The target is the ubiquitin-like domain-containing protein from Sclerotiniaceae.

Target sequence: MRSSSRGPETPTPASRESKPEPGTGNDIGANSDKPKTIPIKVVDQQGTEITFKIKRNKPLQKIIDAYCSHKEIRDQKMVRFTFDGDRVQTNDTADSLEMDEEGRIDVFFEQQGGGLDN

Starting minibinder sequence: PPLSEDDEDFLMILLSYMEYLLSEIAEIIRRAREQGAPEERERIIRSAIERASREFSRLYRVFLEYRRRRRAQ

Predicted complex (target, then binder):
Amino acid sequence: MRSSSRGPETPTPASRESKPEPGTGNDIGANSDKPKTIPIKVVDQQGTEITFKIKRNKPLQKIIDAYCSHKEIRDQKMVRFTFDGDRVQTNDTADSLEMDEEGRIDVFFEQQGGGLDN
Amino acid sequence: PPLSEDDEDFLMILLSYMEYLLSEIAEIIRRAREQGAPEERERIIRSAIERASREFSRLYRVFLEYRRRRRAQ
Repeated sequence: MRSSSRGPETPTPASRESKPEPGTGNDIGANSDKPKTIPIKVVDQQGTEITFKIKRNKPLQKIIDAYCSHKEIRDQKMVRFTFDGDRVQTNDTADSLEMDEEGRIDVFFEQQGGGLDN
Repeated sequence: PPLSEDDEDFLMILLSYMEYLLSEIAEIIRRAREQGAPEERERIIRSAIERASREFSRLYRVFLEYRRRRRAQ
């Protein structure tokens, strides 16, 4: 139920790489074509913040890896990272999550017993 | 053995953290210079420098560990 646009103009499912290029935005090469970096603040439950910078098109998993190594968290299953309440997935990027000029990721330590295992 | 692109991306993330930390440390020191008693000023500055030293050492270990874990996979 998406009624705000011209949905049927969806071109061929063939990845739409050559069509009118709304889907190839940064690929058009019209703009400077360089990925921008974005500051991302990782906030734990006590309010402690650590800020990293990452290119908007690189996986946020790298920030998770850096955070966990810095905090000496050996088993990443012990923690969850969320953006706006949603768990950050392995292939998420600042671009895929549509982060604005900066990002915020919240960190929660899992207690285990809940059966929320990934 | 050259750094992979993945290693370089990770290193840039770690260095960005250090950049933010050093900016915070510089601001703490700048404000401490405006504070009153010299003993309190010196204590604040020393604490800030010790924090920077610990974090820099930690950053180096984190990078080495990251490379080792990736080779083991």

All structures and binding outcomes described here are computed predictions, not measurements.

## Design 1: E55D

The binder is altered by E55D in helix 2, and its predicted grip on the target loosens greatly. E55 hydrogen-bonds to target H70, whereas the shorter aspartate only grazes that ring, suggesting insufficient reach in this setting. Binder L59 gains contact with H70, and binder Y20 trades target K53 for I50. The starting design remains the baseline.

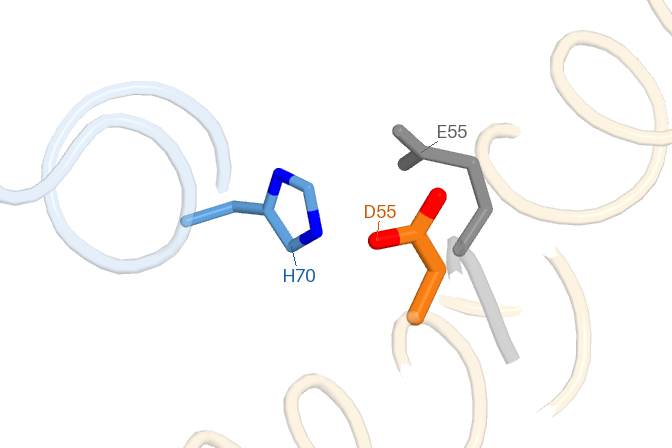
E55D beside target H70, with the old side chain in gray, the new one in orange and target residues in blue. Each close-up shows one of several predicted models, with close polar atoms joined by dashes; a bond that most other predictions lack is treated as absent in the text.

## Design 2: S16Y and V62T

With S16Y and V62T, predicted affinity worsens. In helix 1, S16 lies against target F52 and K53 and hydrogen-bonds to the K53 backbone. Tyrosine keeps only the K53 packing, and nearby binder residues E19 and Y20 lose strand contacts, possibly through crowding. In helix 2, T62 adds a hydrogen bond to target S69, but neither substitution is retained.

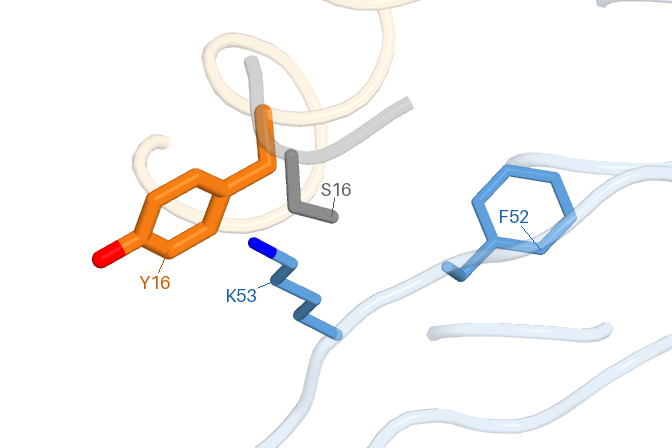
S16Y with target F52 and K53.

## Design 3: E5D, E55R and R58E

Upon substitution with E5D, E55R and R58E, the complex is predicted to form far less readily. In the baseline, binder E5 forms a salt bridge with target K58, while binder E55 and R58 engage target H70. The variant cannot be placed reliably on the target, so the shortened acid and the two charge reversals cannot be assessed separately. The baseline stands.

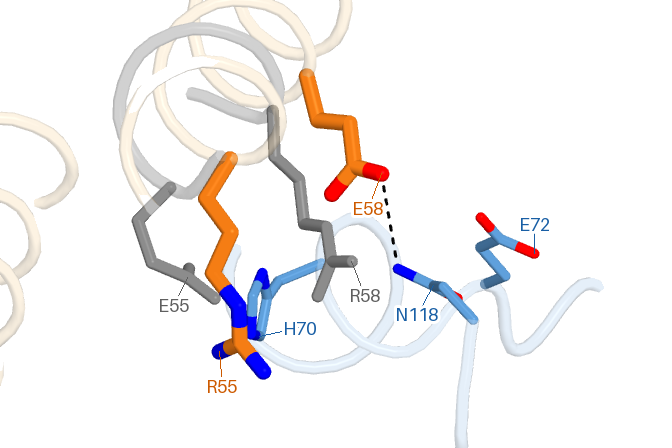
R58E and E55R with target H70, E72 and N118.

## Design 4: E5W and E55N

If E5W and E55N were made, predicted binding would be severely compromised. Both remove a negative charge, one paired with target K58 and the other hydrogen-bonded to target H70. Tryptophan cannot form the salt bridge, which may contribute, but no dependable binding geometry emerges to show this. The pair is discarded.

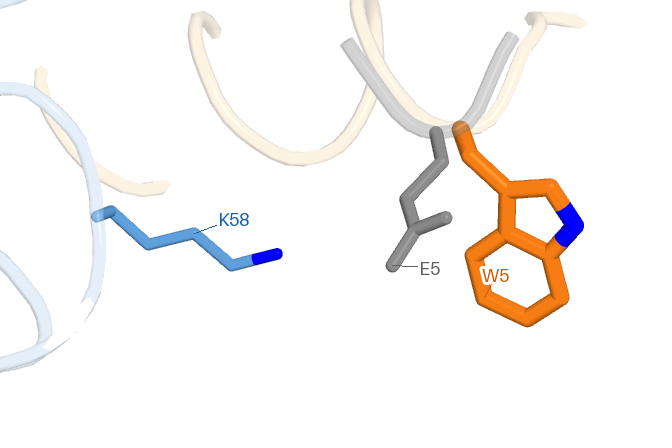
E5W near target K58, with the variant laid onto the baseline pose.

## Design 5: D9Y and S16K

The predicted change in binding for D9Y and S16K is a large decrease. Binder D9 sits against target K58 and K62, forming a salt bridge with K58. Tyrosine removes that charge, while lysine at binder position 16 puts a long, positive side chain where serine meets target K53. Either could be disruptive, though the variant's placement is too uncertain to tell. Both are dropped.

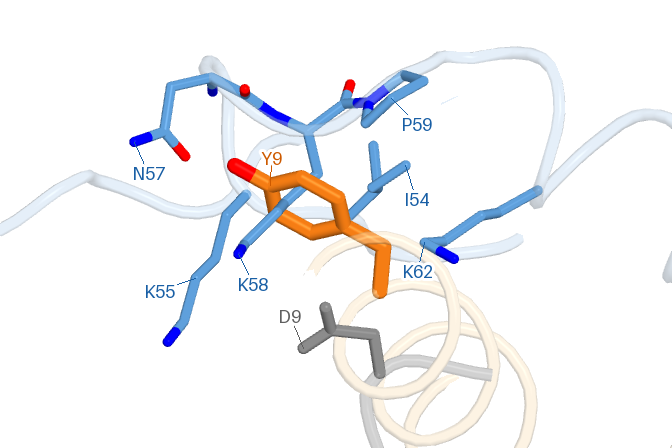
D9Y near target I54, K55, N57, K58, P59 and K62, with the variant laid onto the baseline pose.

## Design 6: Y17F and V62I

When Y17F and V62I are applied, predicted binding goes up. F17 keeps the tyrosine's contacts with target I50, F52 and H70 and adds A66 and Y67. Removing the hydroxyl may suit this largely nonpolar patch between strand and helix. Binder I62 rests against target S69, as valine does.

Elsewhere, binder E5 gains a salt bridge to target K55 and binder R58 a hydrogen bond to the target H70 backbone, while binder S16 and E19 disengage from target K53. Neither substitution can be credited alone, and both enter the new baseline.

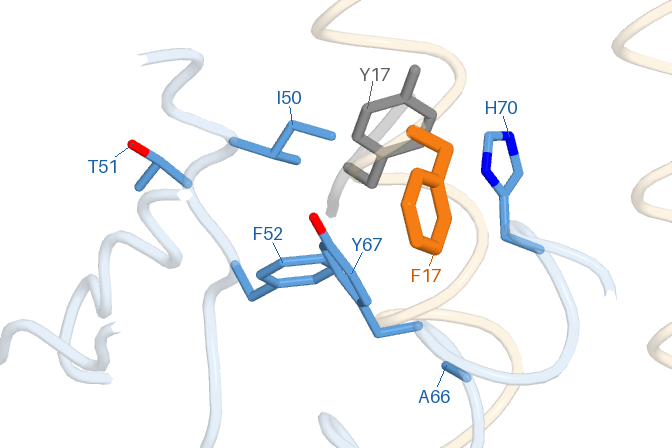
Y17F with target I50, T51, F52, A66, Y67 and H70.

## Design 7: P1S and E55D

The binder is altered by P1S and E55D, and its predicted grip becomes much weaker. Position 1, in a loop, has no lasting target contact with either residue. D55 still touches target H70 but lacks the glutamate's hydrogen bond, and binder R58 also lets go of H70. These losses plausibly outweigh the recovered bond from binder S16 to the target K53 backbone. The baseline remains design 6.

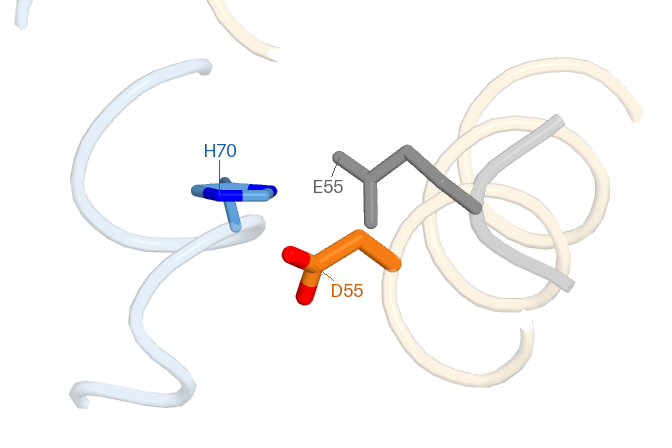
E55D with target H70.

## Design 8: I13V, Y20S and E24N

With I13V, Y20S and E24N, all in helix 1, predicted affinity improves. V13 keeps the isoleucine's contacts with target F52, K62 and I63 and adds I54. Y20 lies against target T48 and I50, whereas S20 meets I50 and T51 and hydrogen-bonds to the T51 backbone. N24 brushes target E49 and I50, where glutamate has no steady partner.

Binder S16 regains its bond to the target K53 backbone, although the contacts from binder E5 to target K55 and from binder F17 to target Y67 disappear. Smaller side chains may let the helix settle against the strand. The three substitutions, whose effects are not separated, join the baseline.

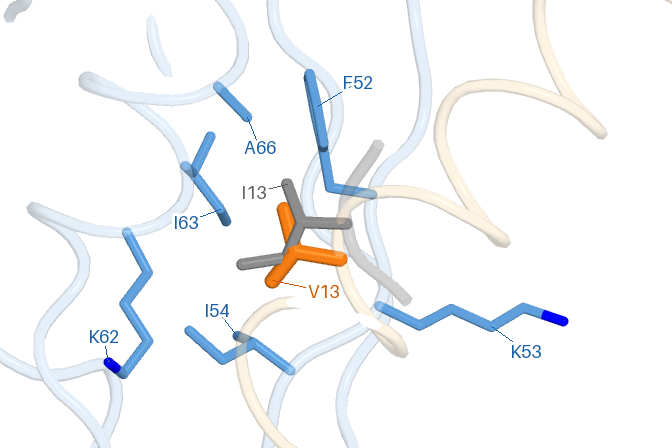
I13V with target F52, K53, I54, K62, I63 and A66.

## Design 9: D9Q

Upon substitution with D9Q, the complex is predicted to form far less readily. Glutamine still touches target K58 but loses the salt bridge to it and the contact with target K62. As a lone change, it suggests that this lysine-rich site wants the compact, negatively charged aspartate, which is kept.

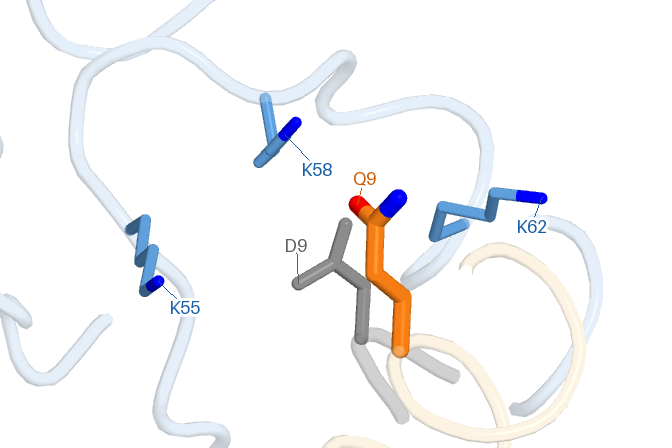
D9Q with target K55, K58 and K62.

## Design 10: E5K

If E5K were made, predicted binding would be compromised. The salt bridge to target K58 disappears, and the lysine finds no steady partner, probably because it faces like charges. Farther away, binder I62 leaves target H70 and binder Y66 loses its hydrogen bond to target K62. E5 stays in the baseline.

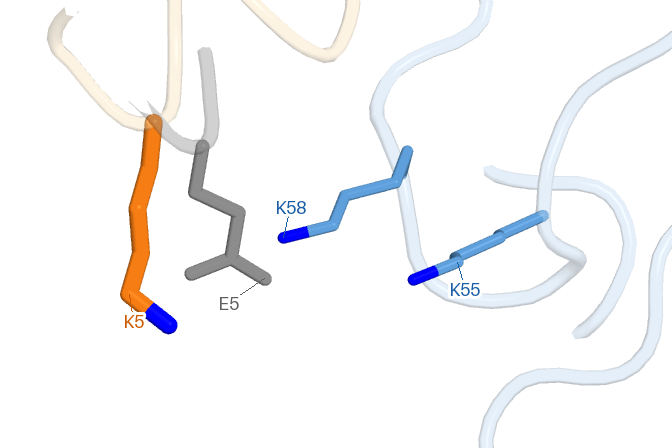
E5K with target K55 and K58.

## Design 11: R51K and R54V

For R51K and R54V, the predicted change in binding is negligible. Neither helix 2 position contacts the target consistently, before or after substitution, which fits the neutral result. The baseline keeps both arginines.

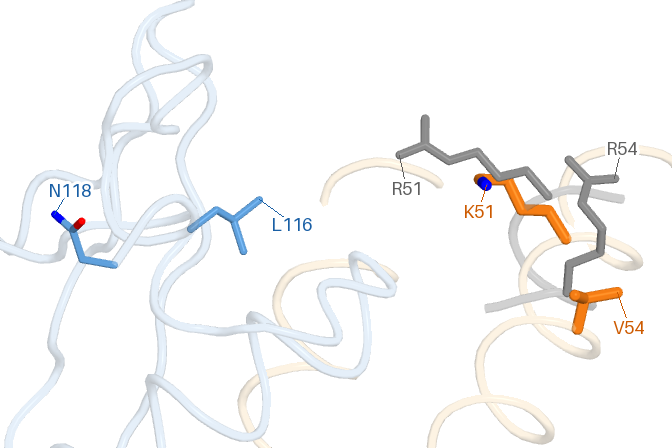
R51K and R54V with target L116 and N118.

## Design 12: D9E and S16D

When D9E and S16D are applied, predicted binding drops sharply. D9E preserves the charge facing target K58 but lengthens the side chain, and S16D introduces a charge where serine bonds to the target K53 backbone. No trustworthy pose results, so the cause is unresolved, but adding acidity near target lysines is evidently not sufficient. Neither substitution is kept.

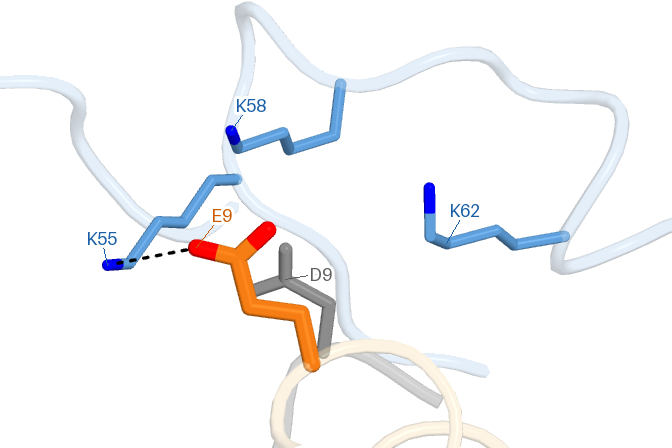
D9E with target K55, K58 and K62.

## Design 13: E5D, D9Y and E19D

The binder is altered by E5D, D9Y and E19D, and its predicted grip loosens greatly. Salt bridges from binder positions 5 and 9 to target K58 vanish, as does that from position 19 to target K53. Y9 spreads across target I54, K55, K58 and K62 and hydrogen-bonds to the K55 backbone, but binder V13 loses target I54, K62 and I63. The new aromatic contacts apparently cannot offset the lost charge pairing and core packing. The baseline is unchanged.

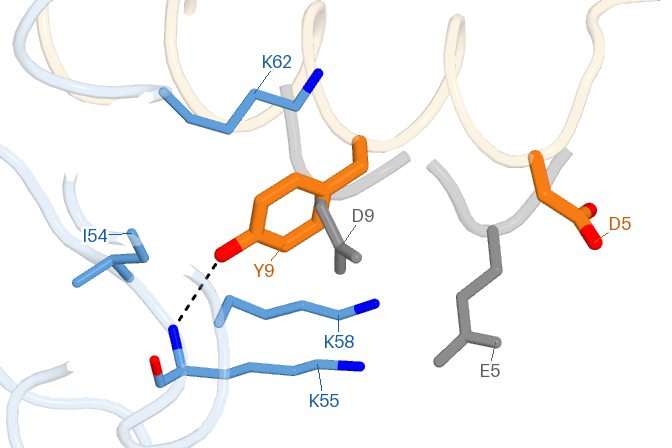
D9Y and E5D with target I54, K55, K58 and K62.

## Design 14: L14M and R51I

With L14M and R51I, predicted affinity worsens markedly. L14 in helix 1 only skims target A66, and M14 loses even that, while binder position 51 stays off the interface. Binder S20 loses packing with target T51, and binder I62 with target H70. These modest changes do not explain the size of the decline. Both substitutions are rejected.

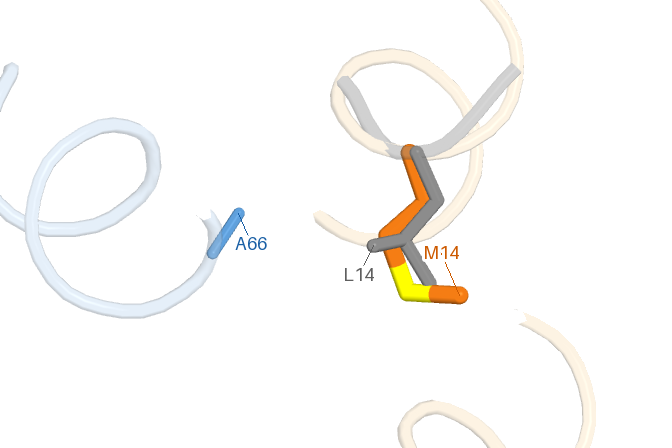
L14M with target A66.

## Design 15: D6A

Upon substitution with D6A, the complex is predicted to form about as readily as before. Alanine gives up the salt bridge to target K62 and retains only a glancing contact. This charge pair therefore appears dispensable, unlike the interactions of binder E5 and D9. With no gain, the baseline keeps D6.

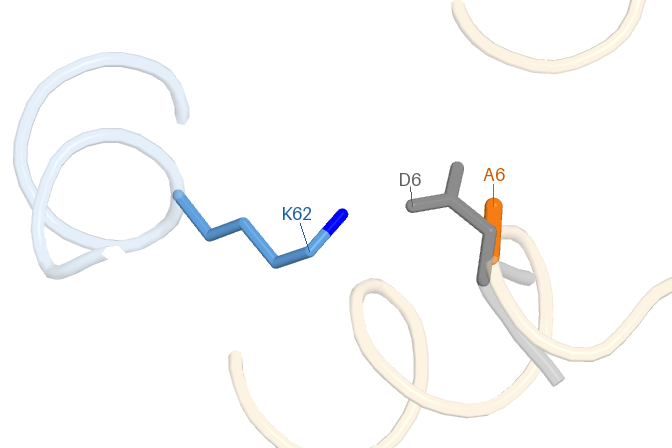
D6A with target K62.

## Design 16: E55D

If E55D were made on the current baseline, predicted binding would improve. Here aspartate preserves the hydrogen bond to target H70, which it fails to do in designs 1 and 7. Binder D9 gains a salt bridge to target K55 and binder M12 gains contact with target T37 and I54, while binder E19 loses its bridge to target K53.

The helix 1 substitutions from design 8 may seat the binder so that the shorter acid can reach H70. The same substitution can thus have opposite effects in different backgrounds. D55 enters the baseline.

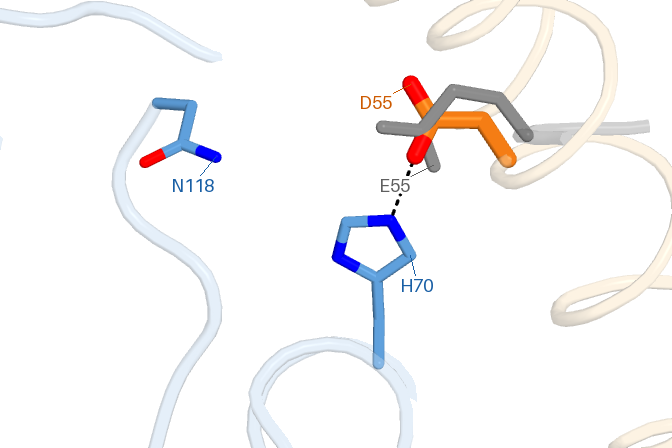
E55D with target H70 and N118.

## Design 17: M18L, I25A and I28E

The predicted change in binding for M18L, I25A and I28E is essentially none. These helix 1 positions have no sustained target contact in either form. Binder M12 loses contact with target T37, at no evident cost. The substitutions are not carried forward.

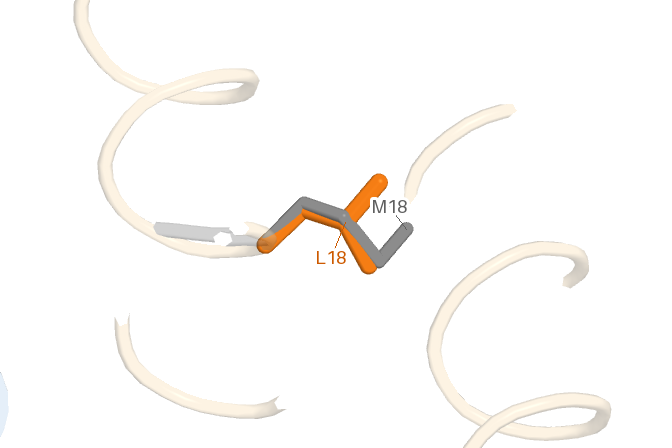
M18L, with no target residue close enough to be drawn.

## Design 18: S20T

When S20T is applied, predicted binding falls steeply. Threonine loses the serine's hydrogen bond to the target T51 backbone and its contact with I50, and scarcely reaches T51. The branch next to the hydroxyl may prevent the required geometry. Binder D9 also loses its bridge to target K55, and binder M12 leaves target T37 and K53, although binder E19 pairs with K53 again. S20 is retained.

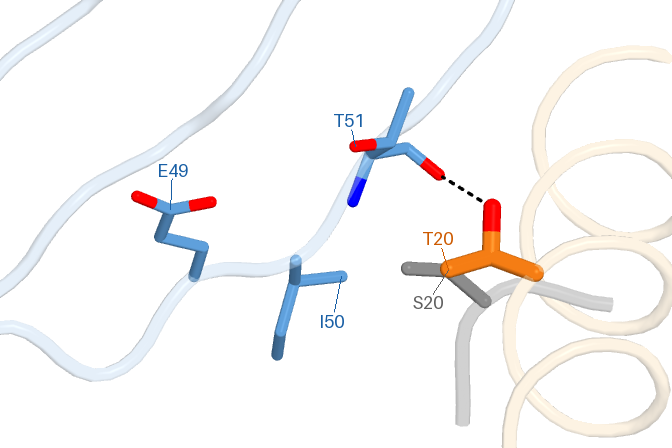
S20T with target E49, I50 and T51.

## Design 19: S16L

The binder is altered by S16L, and its predicted grip is greatly loosened. Leucine touches target K53 but loses F52 and has no hydroxyl to bond to the K53 backbone. Binder D9 and M12 lose the same contacts as in design 18, while binder F10 gains target K62 and D65, suggesting a shifted helix. Together with the tyrosine, lysine and aspartate variants, this points to a site suited to a small hydroxyl side chain. S16 is retained.

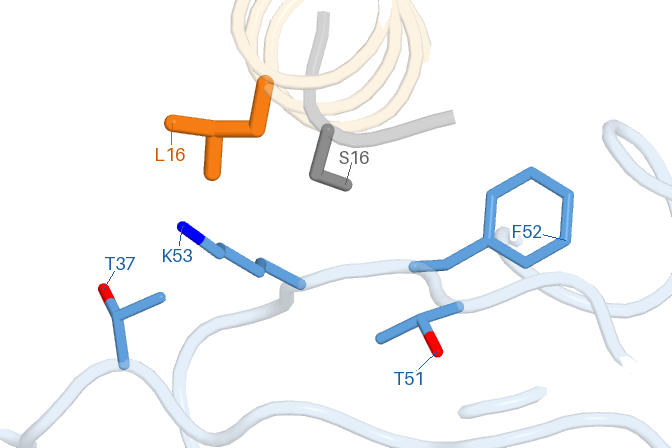
S16L with target T37, T51, F52 and K53.

## Final design and target preferences

The best design overall is design 16, which carries I13V, Y17F, Y20S, E24N, E55D and V62I. Its interface is modelled with confidence, and its predicted binding is far better than that of the starting design.

Final sequence: PPLSEDDEDFLMVLLSFMESLLSNIAEIIRRAREQGAPEERERIIRSAIERASRDFSRLYRIFLEYRRRRRAQ

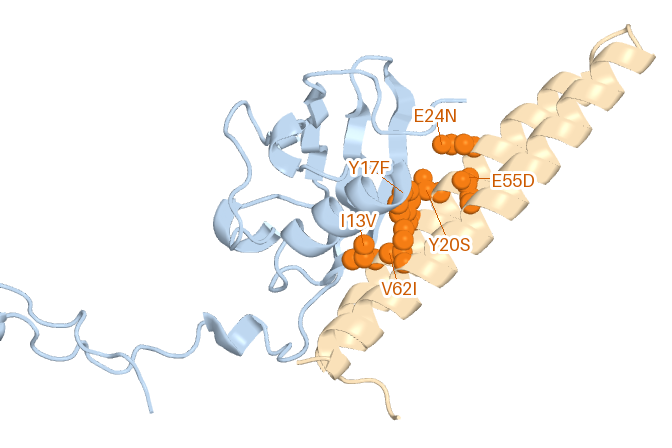
The final complex, with the target in pale blue, the binder in pale orange and side chains that differ from the start as orange spheres.

The predictions favor a nonpolar center on helix 1, with binder V13 against target F52, I54, K62 and I63, and binder F17 against target I50, F52, A66, Y67 and H70. Along the target strand, they favor serines at binder positions 16 and 20, hydrogen-bonded to the backbones of K53 and T51. Binder N24 extends this row to the target E49 backbone.

The target's lysine patch calls for acids, with binder D9 bridging K55 and K58 and binder E5 bridging K58. Binder D6 is less important. On helix 2, binder R58, L59 and I62 surround target H70, and the predictions favor an acid at position 55 that can hydrogen-bond to it, with the better length depending on the rest of the interface.

The changes to avoid are replacing D9, placing a positive charge at position 5, enlarging either serine and losing the hydrogen bond from position 55 to target H70. Substitutions away from the interface bring no predicted gain in these designs and are not always harmless.